Q: What is the target?

A: CheD, a probable bacterial chemoreceptor glutamine deamidase. Its binding site is made mostly of loops, bordered by helices and strands.

Q: The target sequence is: MILFGESIDAQKDMSNLKVVGIGGWAVSNNREDILRTYALGSCVALILHHPMSRTMGLVHIVLPDPLCHVGKKHGKGYYASSAVPMLQREVCAAAGLSSSDSSGIIAKLVGGAAVIKIKNPFHFGERILREILQTLHRLHIPVVKQDTGGSISRTVSLYIESGDVLVKSPGTQKRPL

The starting design, a 63-residue minibinder, is: DERARHQRLLRRNPPEFRRHAREAGLDPDIAQAIVDGDEDVDPESEEITFTNDFLAILLERER

Computed backbone of the complex, before any changes:
């Protein structure tokens, strides 16, 4: 499990905050945990949830799949086609399921915006989102909620105890996904 | 350390980074300070989001 920096010591709070950075991921079934990733522009947060075991996973996907002549240079959490199966396997492991068992797992998506006016021909957000959806479809994992596209940045938090997913943008209050 | 690698990538192209920050309507000095680790920055700021998007471009270029 890769976290952005060390786990935050939240002994004075009622929860453990674990921050997931770009290309990072985390899985938890610990009721005190909060998983969070900040500043989703074109990047997409994939959330996988197995409600029966209270297991949630979060990955901050930053890149579309590489072109066919270029291999995947970065870790599995960077790309949609590697991050989705990887997070599914990690959620299964934590939930006590077989690594190929997607039964009872649901997906939620946050991000994929066109936040800034960079003249980039790749349209990262749209490509990443499309590739995630295609991979989830092949794994038979339903997408039950999404807050994607547009031109706003987003922060997402997963509350393991409740299964709640909250989304926040600059200048706004946290809102349920 | 992935965080250190990302920061090193961002520091390699200061004129390009700063130009893109200006084109996005952001303060290039604030954006540069984030890359340099020089201040407490609200992790939800638009400058952080811009930095992440620019980092994505740099990661795509890296072979």
């Amino acid at each position: 499990m890769i976290l952005f920096g060390e786990s935050i010591d939240a002994q004075k709070d009622m929860s453990n905050l674990k921050v997931v950075g770009i290309g990072g991921w985390a899985v938890s079934n610990n009721r005190e945990d909060i998983l969070r990733t900040y500043a989703l522009g074109s990047c997409v947060a994939l959330i996988l949830h197995h409600p029966m075991s209270r297991t949630m996973g979060l990955v901050h996907i930053v890149l579309p799949d590489p072109l066919c002549h270029v291999g995947k240079k970065h870790g599995k959490g960077y790309y949609a086609s590697s991050a989705v199966p990887m997070l599914q396997r990690e959620v299964c492991a934590a939930a006590g399921l077989s690594s190929s068992d997607s039964s009872g797992i649901i997906a939620k998506l946050v991000g994929g915006a066109a936040v800034i006016k960079i003249k980039n021909p790749f349209h990262f957000g749209e490509r990443i989102l499309r590739e995630i959806l295609q991979t989830l479809h092949r794994l038979h994992i339903p997408v039950v909620k999404q807050d994607t596209g547009g031109s706003i940045s987003r922060t997402v938090s997963l509350y393991i105890e409740s299964g709640d997913v909250l989304v926040k943008s600059p200048g706004t209050q946290k809102r349920p996904l | 350390d992935e965080r250190a690698r990302h920061q090193r990538l961002l520091r390699r192209n200061p004129p390009e980074f700063r130009r893109h920050a200006r084109e996005a309507g952001l303060d290039p000095d604030i954006a540069q300070a984030i890359v340099d680790g020089d201040e407490d920055v609200d992790p939800e700021s638009e400058e952080i989001t811009f930095t992440n998007d620019f980092l994505a471009i740099l990661l795509e270029r890296e072979r």

How do they meet?

A: Mainly through the binder's fourth helix, with help from its first helix and a loop. All structures and binding effects here are computed, not measured in a laboratory. Each design is compared with the incumbent, the best so far.

Q: What's the predicted binding verdict on E46M?

A: Unfavorable: much weaker. Binder E46, in helix 4, only grazes target S153 and P170, yet with methionine there is no reliable pose. Such light contacts don't explain the loss.

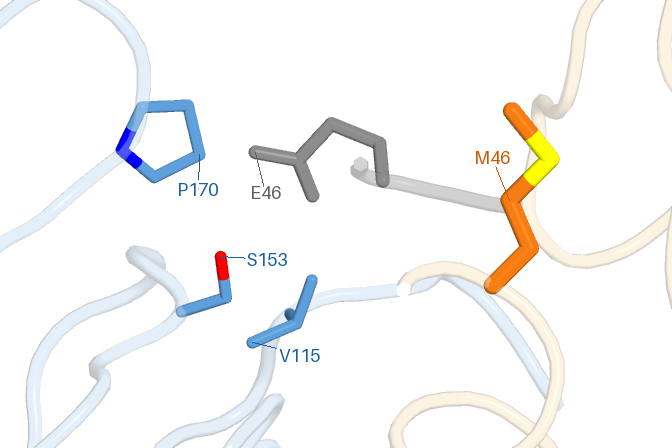
E46M laid onto the earlier pose near target V115, S153 and P170, with the old side chain gray, the new one orange and target residues blue. These views use one predicted model apiece and draw its polar contacts as dashes; only those that persist from model to model count as bonds in the text.

Q: Tag the prediction for T49D+L59H as better, worse or tie.

A: Far worse. In helix 4, T49 rests against target A39, V115 and S153, and L59 against target V62, L63, H74 and Y78. The new design has no dependable pose. Charge or polarity may suit these partly greasy patches poorly, though either mutation could be responsible.

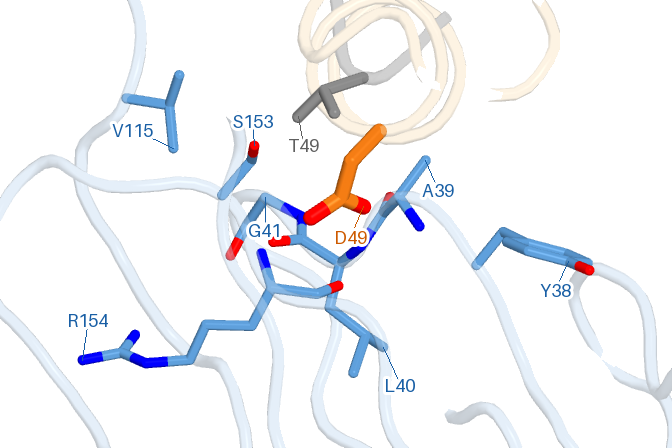
T49D laid onto the earlier pose near target A39, V115 and S153.

Q: Up, down or flat: how does L59Q affect modelled binding?

A: Sharply down, with no convincing placement on the target. This isolates binder position 59. Glutamine is close to leucine in size but polar, suggesting that the patch around target V62 and L63 needs a hydrophobic partner.

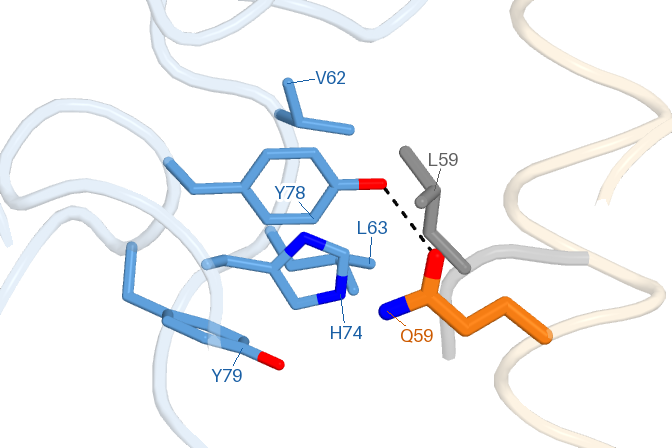
L59Q beside target V62, L63, H74 and Y78.

Q: Is T49S+A56S expected to bind worse than the incumbent?

A: Yes, far worse, and its pose is uncertain. Serine removes the methyl group from binder T49 and adds a hydroxyl to A56, which lies against target F124. Either could spoil nonpolar packing.

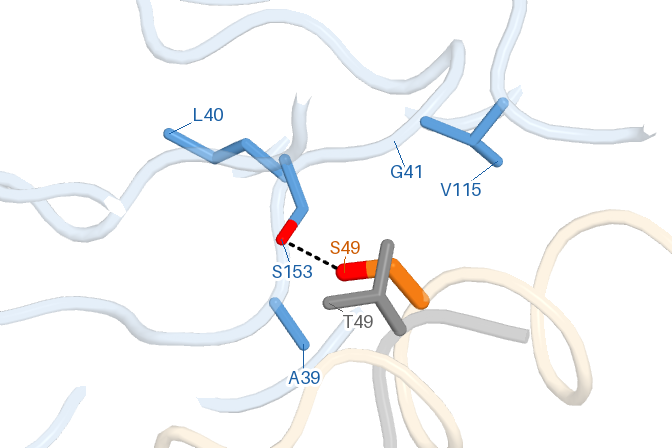
T49S near target A39, V115 and S153.

Q: What's the computed verdict on N52K?

A: Strongly unfavorable. N52, in helix 4, touches target I22 and hydrogen-bonds to the backbone of target A39. Lysine leaves no reliable pose, probably because a long, charged side chain cannot reproduce that short-range fit.

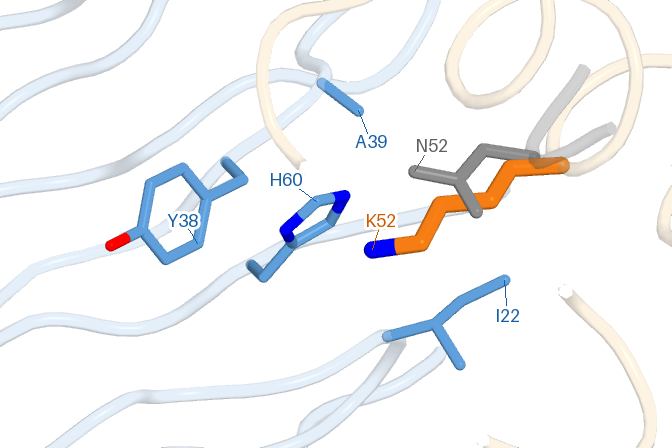
N52K near target I22, Y38, A39 and H60.

Q: Better, worse or tie for E60Y?

A: Better, by prediction, and it becomes the incumbent. Near the end of helix 4, glutamate touches only target F124, while tyrosine reaches target L63, F122 and F124. An aromatic ring plausibly suits this hydrophobic cluster better than a carboxylate. The pose shifts: binder L55 takes over from H6 against target I22, E2 gains packing with target Y78, and L59 leaves target V62.

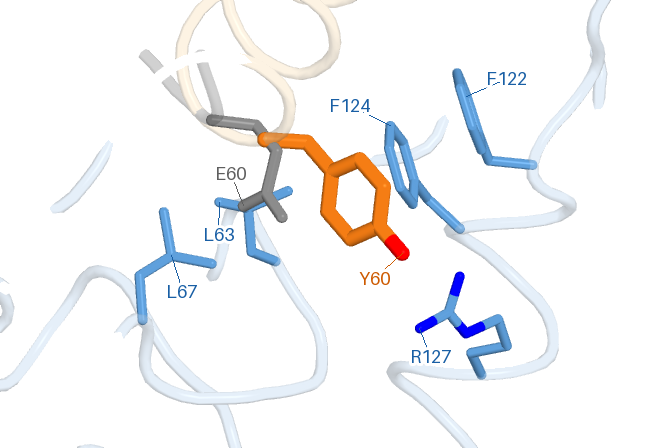
E60Y beside target L63, F122 and F124.

Q: Does L26G send predicted binding up, down or flat?

A: Far down, without a dependable pose. Binder L26 sits in a loop with no lasting target contact, so the interface offers no explanation. The leucine may support the binder's own fold.

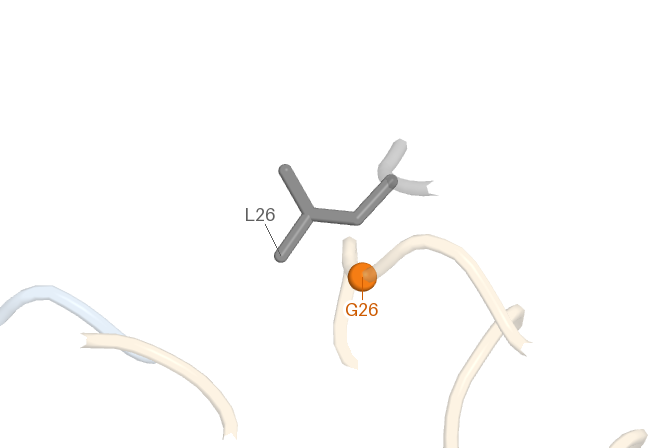
L26G, with no target residue close enough to be drawn.

Q: Is P43T+F54W a worse binder in the model?

A: Yes, much worse, and it cannot be placed with confidence. Binder loop residue P43 leans on target Y38, while F54 in helix 4 brushes target I116 and I118. Losing proline's rigidity or fitting in a larger ring could each be costly.

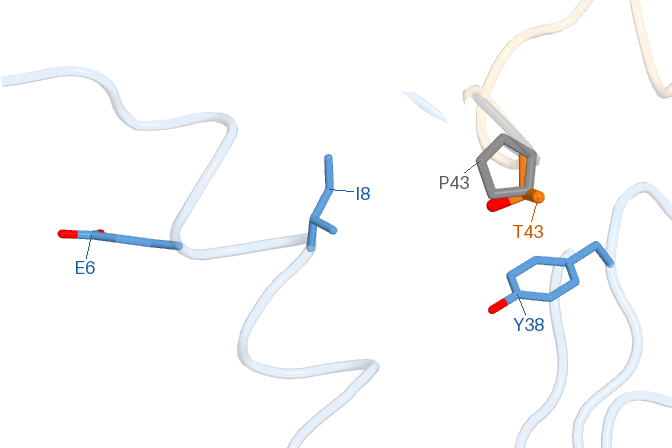
P43T near target E6, I8 and Y38.

Q: What's the predicted verdict on H20Y+I34L+E39Q+E46D?

A: Unfavorable: much weaker, with no settled pose. Binder H20, I34 and E39 only skim the target. In the incumbent, E46 hydrogen-bonds to target S153, which a shorter aspartate might miss, but no single mutation can be blamed.

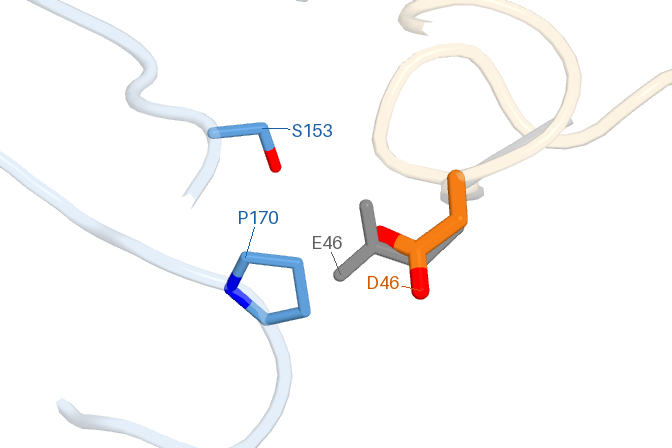
E46D near target S153 and P170.

Q: How would you tag the prediction for R5Y+E39M+L59T+Y60W?

A: Far worse. Tryptophan keeps the tyrosine's partners and adds target C68 and R127, but the pose moves. Binder position 59 trades target Y78 for H69 and V70, and position 5 loses target H74. Position 39 loses a marginal contact, and binder E2 and H6 both let go of target Y78. The new contacts apparently cannot make up for releasing helix 1.

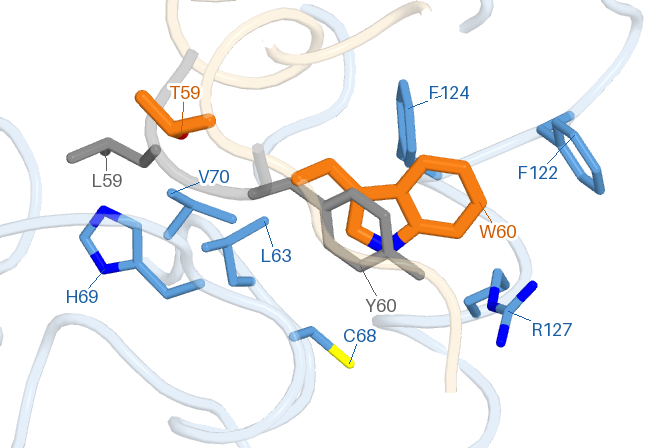
Y60W and L59T among target L63, C68, H69, V70, F122 and F124.

Q: Up, down or flat for E2N+G37M+F50I+N52F?

A: Predicted binding goes steeply down, leaving no trustworthy pose. In the incumbent, binder E2 hydrogen-bonds to target G75 and Y78, F50 covers target I116, and G37 is peripheral. Phenylalanine cannot make N52's side-chain hydrogen bonds, a plausible cost, though the other mutations may contribute.

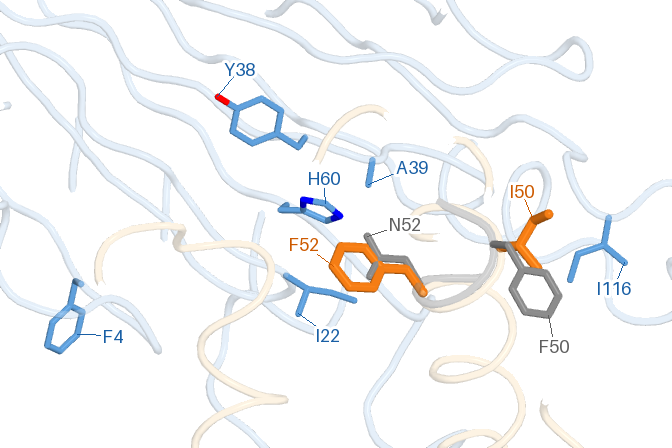
N52F and F50I near target I22, A39 and I116.

Q: Is E44D+E46P predicted to bind worse than the incumbent?

A: No, it is predicted to bind better, and it takes over. The shorter acid at binder loop position 44 keeps the salt bridge to target K168 and packs against target P170 instead of Y38. P46 gives up the hydrogen bond to target S153, which binder T49 makes in the shifted pose. Binder H6 regains target I22, and R5 bonds to target Y78. Proline may steady the start of helix 4, but the credit belongs to the pair.

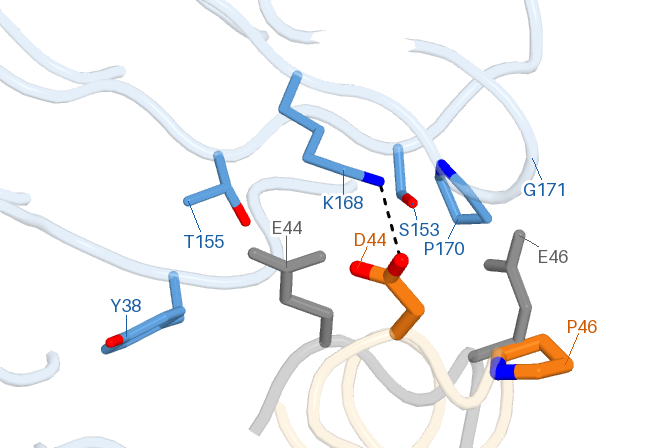
E44D and E46P near target Y38, S153, K168 and P170.

Q: What's the modelled verdict on E39V+V41Y+D44L+L59Y?

A: Very unfavorable, with no clear pose. Binder loop positions 39 and 41 contribute little contact. Leucine at 44 cannot form the salt bridge with target K168, however, and tyrosine may be too bulky for the spot L59 fills by target V62 and L63. Either could explain the drop.

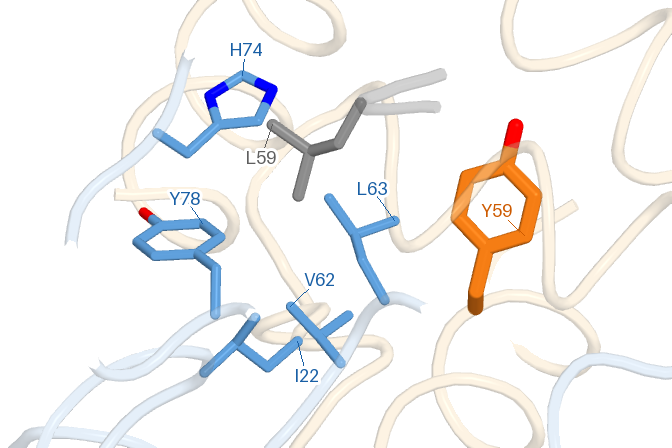
L59Y laid onto the earlier pose among target V62, L63, H74 and Y78.

Q: Better, worse or tie for R63Q?

A: A predicted tie, so the incumbent stays. The binder's terminal arginine hardly reaches target V70 and K73. Glutamine lies against target P66 and K73 and hydrogen-bonds to target Y79. As the pose shifts, binder Y60 loses a hydrogen bond to target R127, perhaps cancelling the gain.

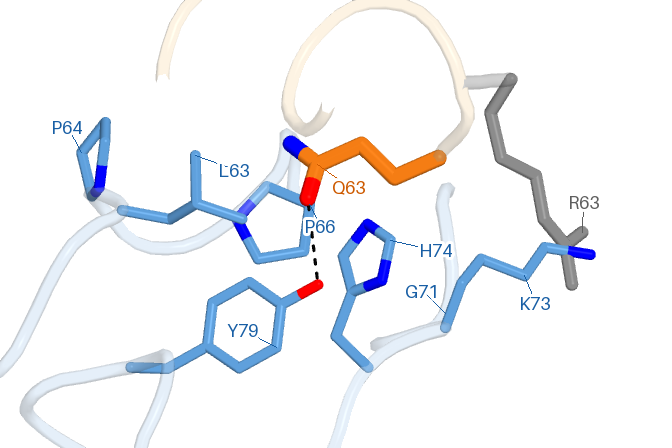
R63Q near target P66, K73 and Y79.

Q: Does H20L+D40N+I48A+R63Q move computed binding up, down or flat?

A: Up, and all four mutations are carried forward. Binder Q63 again meets target P66 and Y79. Positions 20 and 40 have no steady target contact before or after, and I48A loosens contact with target A39. Elsewhere, binder D44 gains a hydrogen bond to target T155, and I57 meets target N120. Since R63Q alone ties, the other mutations seem to matter, perhaps by adjusting how the binder sits.

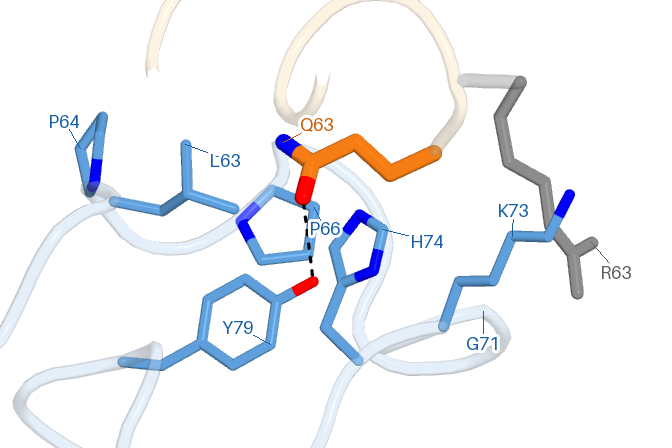
R63Q beside target P66, H74 and Y79.

Q: Is H6R expected to bind worse than the incumbent?

A: Yes, far worse. In helix 1, histidine packs against target I22 and hydrogen-bonds to target Y78, whereas arginine merely grazes I22. Binder R5 also loses its bond to Y78, L59 loses target V62, and I57 moves from target N120 to I118. A compact ring seems to fit here better than a long, flexible cation.

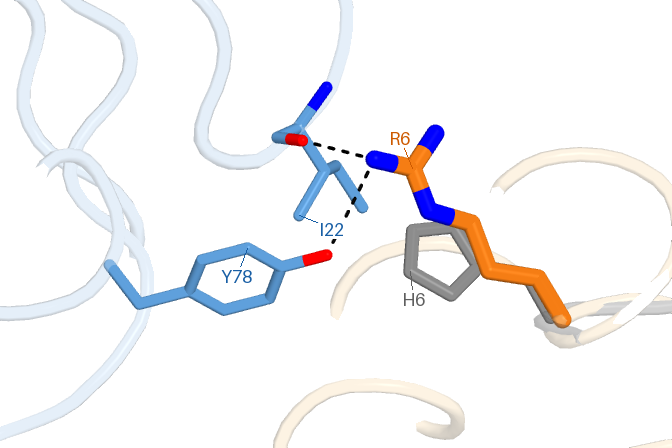
H6R beside target I22 and Y78.

Q: What's the predicted verdict on E62D?

A: Indifferent: no real change, and the incumbent stays. At the end of helix 4, either acid only brushes target K73 and H74, so its length probably matters little.

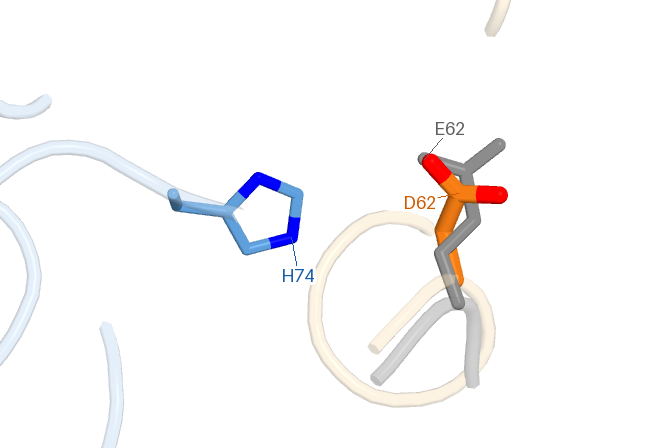
E62D near target H74.

Q: Which design is best overall?

A: The one carrying H20L+D40N+E44D+E46P+I48A+E60Y+R63Q. It is predicted to bind far better than the start, with a confidently modelled interface.

Its sequence is: DERARHQRLLRRNPPEFRRLAREAGLDPDIAQAIVDGDENVDPDSPEATFTNDFLAILLYREQ

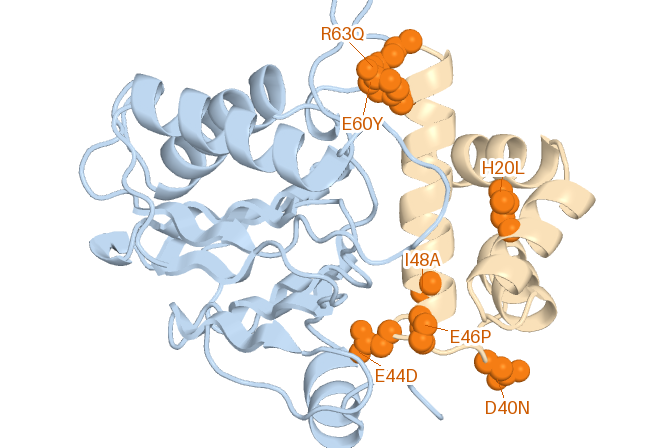
The final complex, with the target pale blue, the binder pale orange and side chains that differ from the start as orange spheres.

Q: What does this target want from a binder?

A: The predictions favor a helix with a hydrophobic end and a precise polar middle. At the end, they favor leucine at binder position 59 against target V62 and L63, and tyrosine at 60 against target L63, F122 and F124. In the middle, binder N52 and D53 hydrogen-bond to target A39 and S42, respectively, although D53 is never varied. Binder T49, F50 and A56 supply packing around them.

On the flanks, the predictions favor histidine at binder position 6, bonding to target Y78 alongside E2 and R5, and an acid at 44 facing target K168, preferably aspartate together with P46. Binder positions 62 and 63 appear more forgiving.

They argue against a polar replacement for binder L59, long cations at 6 or 52, and glycine at 26. Extra contacts do not guarantee stronger predicted binding, and a residue with little or no target contact is not necessarily safe to change.